Minibinder variants against a bacterial PaaI family thioesterase

The starting design is a 71-residue, three-helix minibinder that lays its second helix across a bacterial PaaI family thioesterase, with the other helices adding flanking contacts.

Target sequence: MLEKAVPIIEKTGVKIIGLKDRYAKIVMPFETNINHIGIMYGGSLFILAEFSGGVIYYVSFDSSKFFPIVKEVSIRYRRPAMTDVTLEVALEEEEVQEIQEAADREGKKDWVMDLELKDANGEVCSVVHGTWQLRKFPDKE

Starting binder: MSEKAQYFRRLLEHALDNGDEDLKRDFLYFVAIVAFIAKTNEDPGSKLVVQAKKEFAEFTQVYEEVMKENQ

Computed backbone of the complex, before any changes:
């Protein structure tokens, strides 16, 4: 099962092209994700949206104490994507601190992101509203 | 095996024992994210990629062991 999930994502050619403290940039290539009518698959755009929370989690939060959950992702396809599509996501230091403190205290904390998927011309082709959750690993039992 | 992988094992076993499908699904998201970073990142000199590769290998081992035991 785990091996099958990764090969499907790898076939899209999606790549993380920027990754640093509280920042990620991800690109979905057009060439390998063209649907039957000549535009990028909506599912490929959804992969960018869904994975963005997990990727930003990995560089923002203490992964030894917390893991991420995707609760809900809504994507609106506003115009056809006919180039590579890029998503940039960042969290402010104060947001990260607040979310981690709440999750540490209460076991979990939601965070919401509104994101833009941009084509190679910098034009927004899709918009995303999503809710992710930071969960504390359970104590040893 | 790392402390994080041991936590993954315990949480996965808990989810299976209690029929917690939401928790099981949520674990797989986390594993998918680690795999994604390990395999798709072009970050040069990447401690994060090395860490993610190690974590993914450990999670894969744990998952296979737990699922075999719970057939």
């Amino acid at each position: 099962m785990l091996e099958k999930a990764v090969p499907i994502i790898e076939k899209t050619g999606v790549k993380i092209i920027g990754l640093k403290d509280r920042y990620a940039k991800i690109v979905m290539p057009f060439e390998t994700n063209i649907n039957h009518i000549g535009i990028m698959y909506g599912g490929s755009l959804f992969i960018l949206a869904e994975f963005s929370g997990g990727v930003i989690y990995y560089v923002s939060f203490d992964s030894s104490k917390f893991f991420p959950i995707v609760k809900e992702v809504s994507i609106r396809y506003r115009r056809p994507a006919m180039t590579d599509v890029t998503l940039e996501v960042a969290l402010e230091e104060e947001e990260v601190q607040e979310i981690q403190e709440a999750a540490d205290r209460e076991g979990k904390k939601d965070w919401v992101m509104d994101l833009e998927l941009k084509d190679a011309n910098g034009e927004v082709c899709s918009v995303v509203h999503g809710t992710w959750q930071l969960r504390k690993f359970p104590d040893k039992e | 095996m790392s402390e994080k992988a041991q936590y993954f094992r315990r949480l996965l076993e808990h989810a299976l024992d209690n029929g917690d499908e939401d928790l099981k699904r949520d674990f797989l998201y986390f594993v998918a994210i680690v795999a994604f970073i390990a395999k798709t990142n072009e970050d040069p000199g990447s401690k994060l990629v090395v860490q993610a590769k190690k974590e993914f290998a450990e999670f894969t081992q744990v998952y296979e062991e737990v699922m075999k035991e719970n057939q």

On binder helix 2, Tyr29 hydrogen-bonds to target Glu50, Gly54 and Trp132, while Phe30, Ile33, Phe36 and Ile37 cover largely hydrophobic surface. Helix 1 meets target Ser63 and Phe137, and helix 3 gathers around target Tyr58. All structures and binding effects here are computational estimates, which only experiments could confirm. Each design is compared with the template, the best sequence so far, initially the starting binder.

Ile33→Gln/Asn41→Val underperforms in silico. In helix 2, Gln33 keeps isoleucine's contacts with target Phe51 and Gly54 and adds a hydrogen bond to the Gly54 backbone, but binder Tyr29 loses its bonds to the target backbone. A polar amide may disturb this snug site. The loop residue at 41 stays against target Ile16.

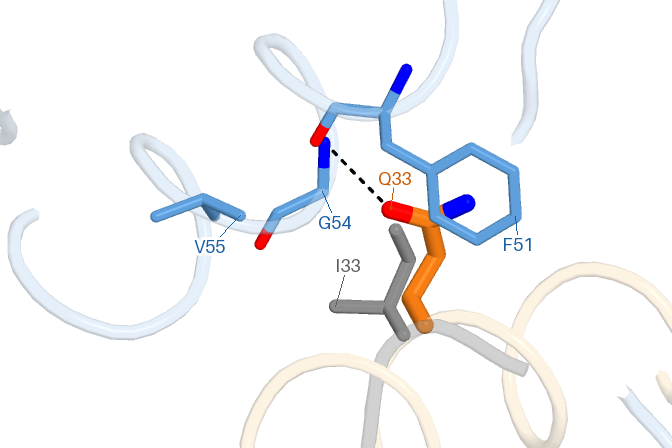
Ile33→Gln near target Phe51, Gly54 and Val55, with the old side chain gray, the new one orange and target residues blue. Here and below, any dashes link polar atoms that lie close in one sampled model; the description keeps to bonds found in a majority of the models.

Asn41→Val alone ranks level with the template and is not kept. Either side chain touches target Ile16, and binder Tyr29 retains its hydrogen bonds. This points to Gln33 as the liability in the previous pair.

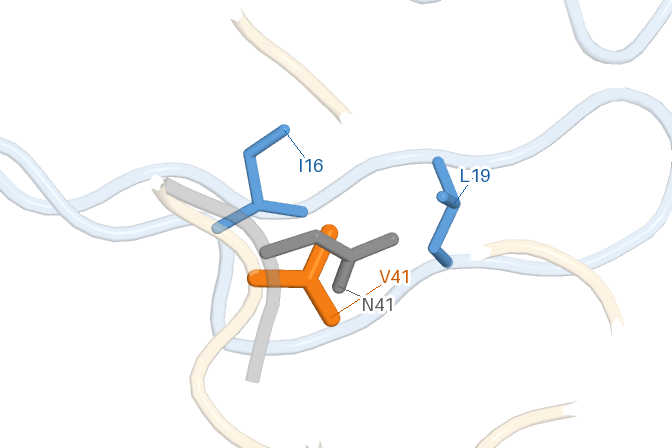
Asn41→Val beside target Ile16 and Leu19.

Leu48→Phe/Phe56→Ile, both in helix 3, ranks better and becomes the template. Leu48 touches target Leu19 and Tyr58, whereas the broader ring also reaches Lys20, Asp21 and Val59. Ile56 rests on target Leu2, where Phe56 only grazes Val6, and binder Lys47 gains a salt bridge to target Asp21. Fuller surface coverage plausibly helps, though neither substitution can take sole credit.

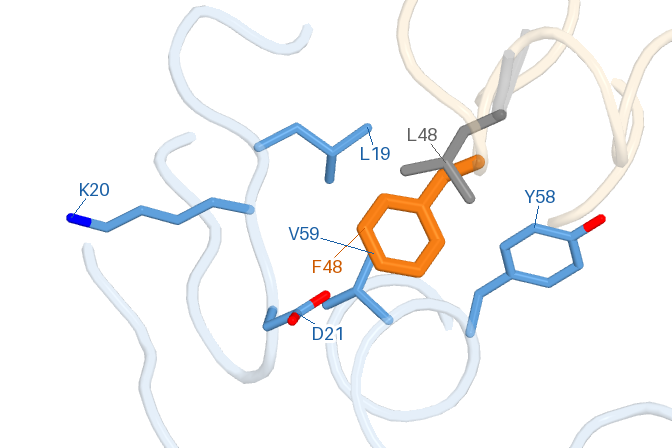
Leu48→Phe among target Leu19, Lys20, Asp21, Tyr58 and Val59.

Phe36→Tyr ranks worse. On helix 2, phenylalanine occupies a pocket formed by target Val14, Lys15, Ile16, Ile26, Phe51 and Val55. Tyrosine keeps only Phe51 of these, shifting toward target Ile9 and bonding to the Glu10 backbone. The likely cause is that this mostly nonpolar pocket cannot satisfy a buried hydroxyl.

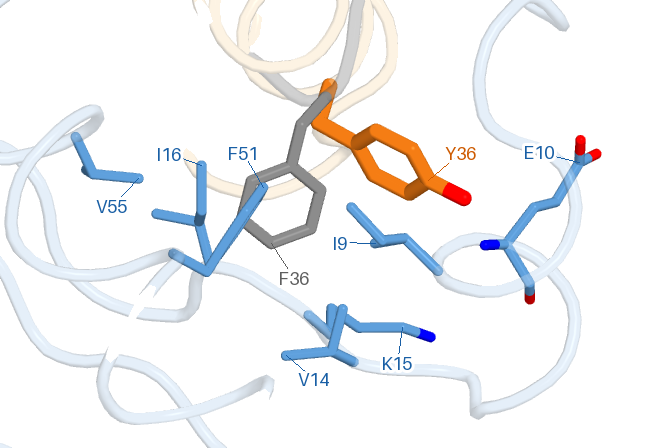
Phe36→Tyr with target Ile9, Glu10, Val14, Ile16, Phe51 and Val55.

With Ile37→Tyr/Phe48→Met, the design ranks far worse. In the template, Ile37 touches target Ile16 and Tyr58, and Phe48 covers the adjoining patch around target Leu19 and Val59. The variant cannot be placed reliably on the target, so there are no new contacts to explain the drop.

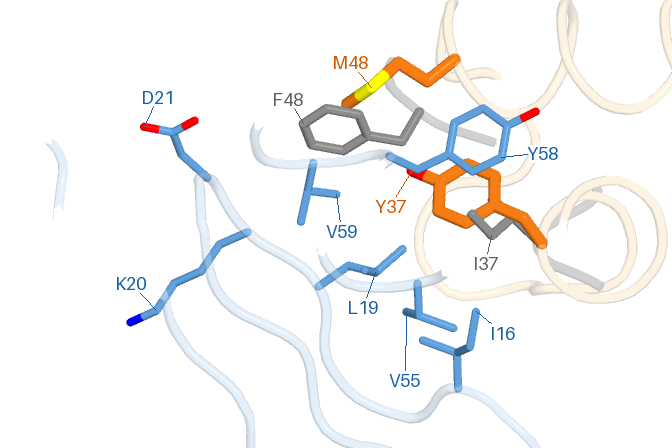
Ile37→Tyr/Phe48→Met with target Ile16, Leu19, Tyr58 and Val59.

Glu3→Asp leaves the ranking essentially unchanged, and the template stands. Near the start of helix 1, glutamate has no consistent partner, while aspartate forms a salt bridge with target Lys140. Such a peripheral charge pair may be worth little in competition with water.

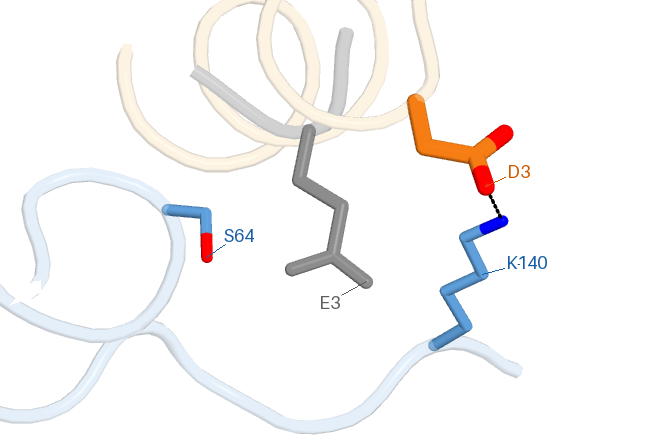
Glu3→Asp near target Ser64 and Lys140.

Asp26→Tyr/Val34→Tyr underperforms the template in silico. Both helix 2 positions keep their partners, target Ile69 and Tyr58 respectively, and the rings find no new ones. Meanwhile binder Ile33 leaves target Phe51, and binder Gln51 loses its hydrogen bond to target Tyr58. The added bulk may unsettle neighboring contacts.

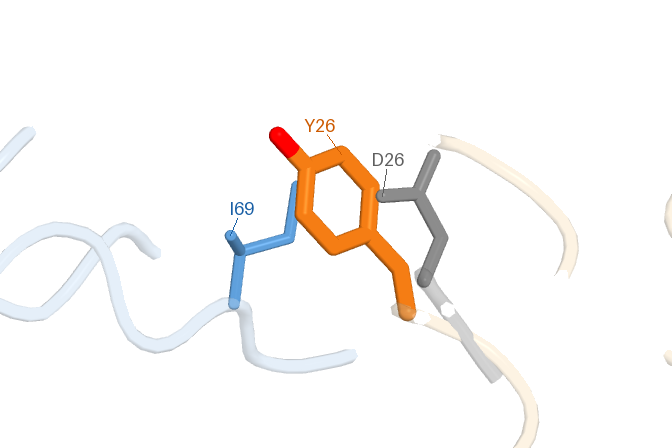
Asp26→Tyr beside target Ile69.

Tyr7→Asn ranks far better and is carried forward. Tyrosine on helix 1 simply leans against target Phe137; asparagine keeps that contact and hydrogen-bonds to the backbone of target Ser64. Binder His14 also reaches target Pro138. The short amide appears to let the helix settle more closely against these target loops.

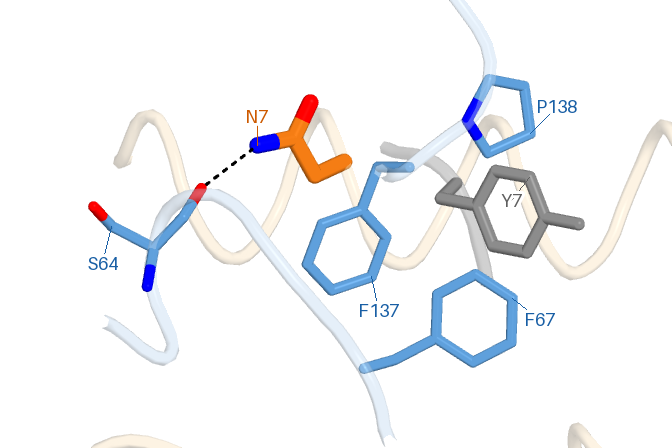
Tyr7→Asn with target Ser64, Phe67, Phe137 and Pro138.

Lys4→Leu/Phe36→Leu ranks worse than this new template. On helix 1, Leu4 touches target Phe137 but cannot make lysine's hydrogen bond to target Ser63. Leu36 reaches only target Ile16 in the pocket that phenylalanine fills. The missing bond, the underfilled pocket or both could be responsible.

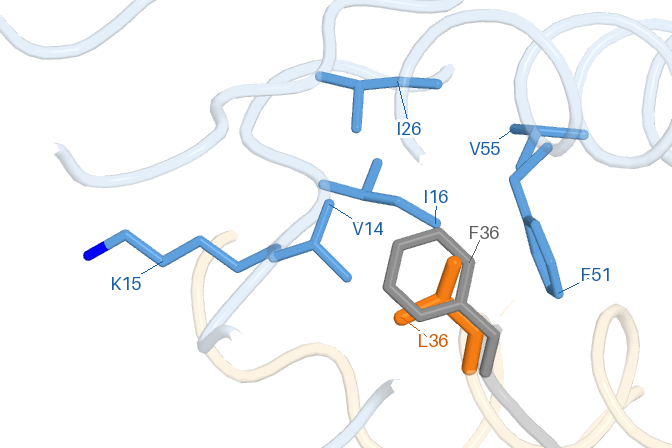
Phe36→Leu among target Val14, Ile16, Ile26, Phe51 and Val55.

Leu11→Lys underperforms in silico. Leucine on helix 1 sits against target Phe67, Phe137 and Pro138. Lysine retains the phenylalanines, but both it and binder His14 lose the proline. A charged, flexible side chain probably suits this nonpolar cluster less well.

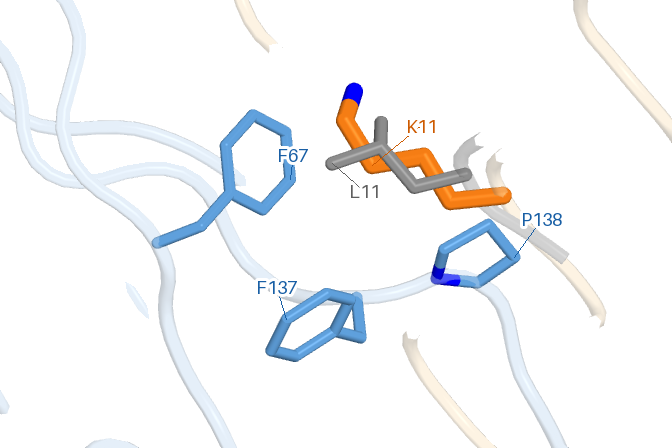
Leu11→Lys against target Phe67, Phe137 and Pro138.

The Val31→Tyr/Val34→Ala design ranks worse. On helix 2, Tyr31 meets only target Leu2, as valine does, while Ala34 no longer holds contact with target Tyr58. The salt bridge from binder Glu42 to target Lys15 also disappears. Extra size at one site apparently fails to offset these losses.

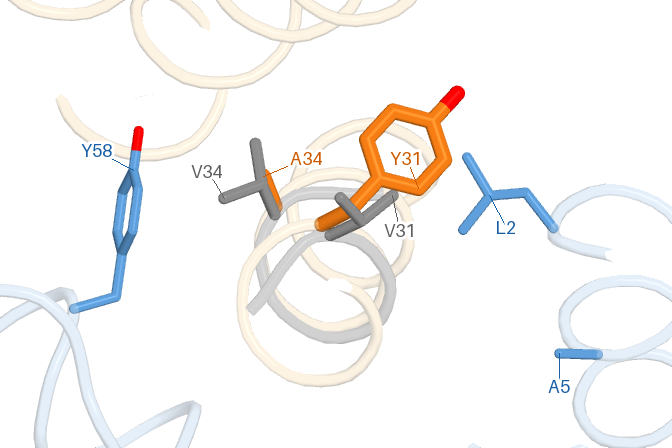
Val31→Tyr/Val34→Ala with target Leu2, Ala5 and Tyr58.

Lys47→Glu/Phe48→Tyr ranks on a par with the template and is not adopted. Glu47 gives up the salt bridge to target Asp21. Tyr48 keeps most of phenylalanine's contacts, dropping target Leu19, and hydrogen-bonds to target Asp21 and the Val59 backbone. These helix 3 changes may cancel, or each may matter little.

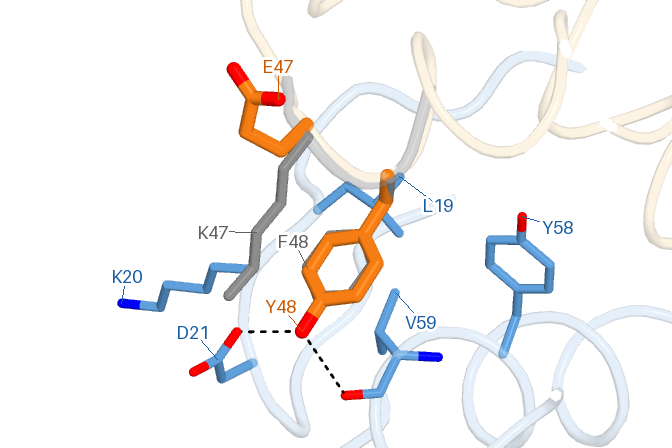
Lys47→Glu/Phe48→Tyr near target Leu19, Asp21, Tyr58 and Val59.

Asp26→Met/Ile37→Tyr yields a worse-ranked design. Met26 touches target Ile69 just as aspartate does. Tyr37 extends beyond target Ile16 and Tyr58 to Val55 and Val59, bonding to the Val55 backbone, yet binder Phe48 loses target Leu19 and binder Glu42 loses its salt bridge. Both designs containing Tyr37 fare poorly, which suggests crowding, although neither isolates it.

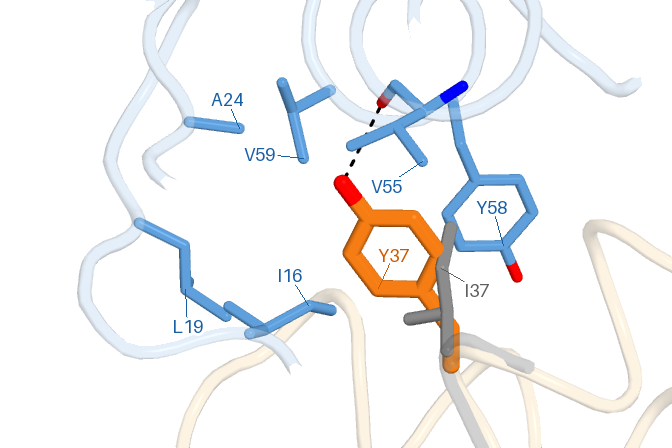
Ile37→Tyr among target Ile16, Leu19, Val55, Tyr58 and Val59.

Glu64→Tyr makes no appreciable difference to the ranking and is left out. Late in helix 3, glutamate only brushes target Met1, whereas tyrosine lies against it. A chain terminus is often mobile, so covering it may offer little.

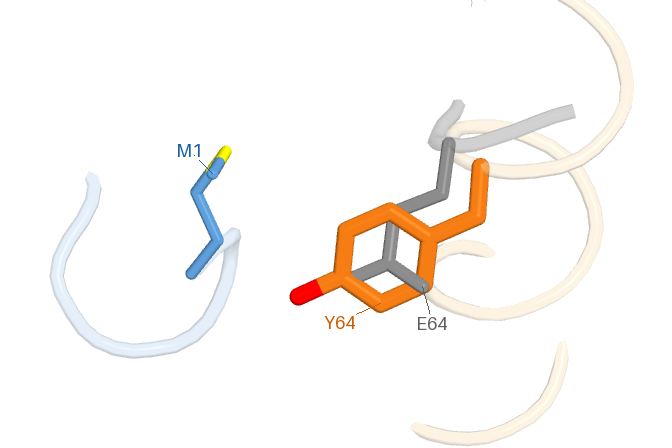
Glu64→Tyr beside target Met1.

Asn7→Tyr/Ile33→Thr underperforms by a wide margin in silico. Restoring tyrosine removes the hydrogen bond to target Ser64, even though the ring touches target Phe137 and Pro138. Thr33 keeps target Gly54 but loses Phe51. The earlier single substitution at position 7 suggests that the reversal accounts for much of the decline, leaving threonine's share uncertain.

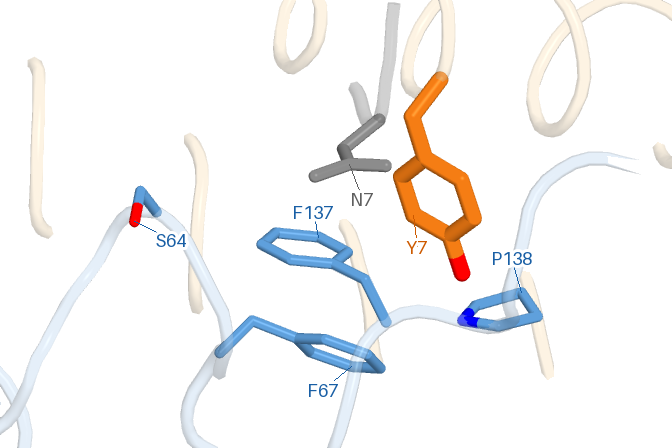
Asn7→Tyr with target Ser64, Phe67, Phe137 and Pro138.

Ala52→Trp ranks far worse. Alanine on helix 3 lies against target Tyr58 and hydrogen-bonds to it through the binder backbone. Tryptophan still bonds to Tyr58 and reaches target Leu19, but binder Phe36 loses target Lys15 and Ile26, and binder Phe48 loses target Asp21. The large indole probably wedges apart surfaces that fit closely around a methyl group.

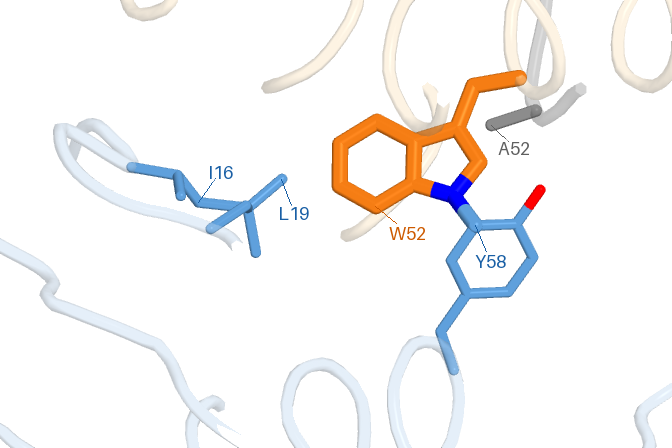
Ala52→Trp near target Ile16, Leu19 and Tyr58.

With Arg10→Glu/Tyr63→Leu, the design underperforms in silico. On helix 1, Glu10 exchanges arginine's hydrogen bond to the target Pro138 backbone for a salt bridge with target Lys140, and binder His14 loses that proline. On helix 3, Leu63 keeps target Leu2 but not Met1. The new charge pair seems insufficient compensation.

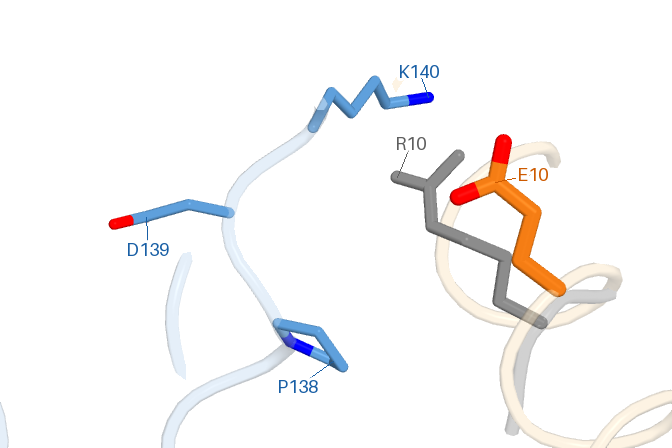
Arg10→Glu alongside target Pro138, Asp139 and Lys140.

Ser46→Asn/Glu55→Asp outperforms the template in silico, and both substitutions are kept. In the loop before helix 3, serine scarcely reaches target Leu19, while asparagine rests on it and hydrogen-bonds to its backbone. The shorter Asp55 preserves glutamate's hydrogen bond to target Tyr58 with less packing, and binder Gln51 loses its bond there. The new backbone bond is a plausible source of the gain, but the substitutions are not tested separately.

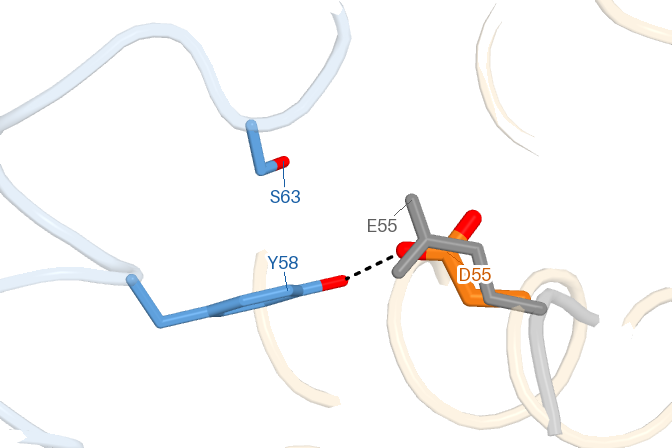
Glu55→Asp near target Tyr58 and Ser63.

Gln51→Val/Ala52→Tyr ranks far worse. Position 51 only skims target Tyr58 with either residue, and Tyr52 repeats alanine's contacts with it. The losses lie away from helix 3: binder Phe30 leaves target Tyr57, and binder Lys39 and Glu42 lose polar links to target Glu3 and Lys15. As with tryptophan, bulk at 52 may shift the whole binder.

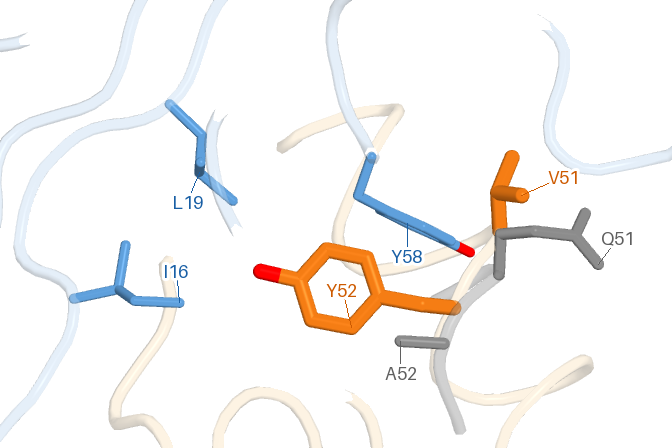
Gln51→Val/Ala52→Tyr with target Ile16, Leu19 and Tyr58.

The best design overall carries Tyr7→Asn/Ser46→Asn/Leu48→Phe/Glu55→Asp/Phe56→Ile. It ranks far better than the starting binder, and its interface is predicted with confidence.

Final binder: MSEKAQNFRRLLEHALDNGDEDLKRDFLYFVAIVAFIAKTNEDPGNKFVVQAKKDIAEFTQVYEEVMKENQ

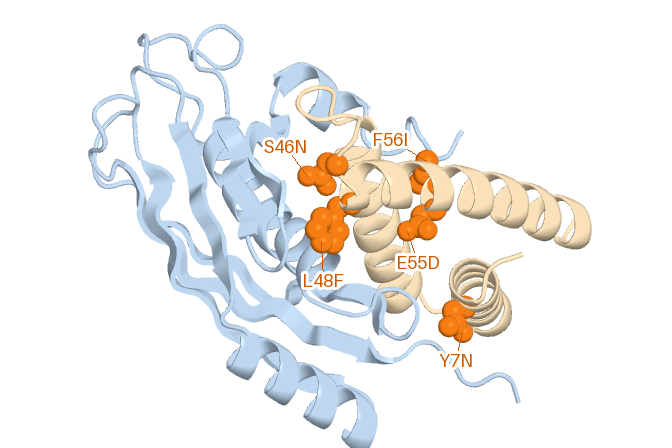
The final complex, with the target pale blue, the binder pale orange and side chains that differ from the start as orange spheres.

The predictions favor a closely fitted, mostly hydrophobic helix 2 at the center of the interface. Binder Phe36 fills the pocket around target Ile16, Ile26 and Phe51 more fully than tyrosine or leucine, with nonpolar Ile33, Val34 and Ile37 alongside. Binder Tyr29 and Phe30 make extensive modelled contacts, although neither is varied. On helix 1, the preference is for a small hydrogen-bonding Asn7 facing the target Ser64 backbone and a hydrophobic Leu11 against target Phe67, Phe137 and Pro138.

Around target Leu19 and Tyr58, the predictions favor an aromatic ring at binder position 48 and a small alanine at 52. The support for Phe48 with Ile56, and for Asn46 with Asp55, comes from pairs. They disfavor large rings at 52, tyrosine at 7 or 36, lysine at 11 and, less certainly, polar residues at 33 or tyrosine at 37. Extra contacts with target Met1 or Lys140 bring no evident predicted benefit, and a new hydrogen bond seems useful only when the central contacts stay intact.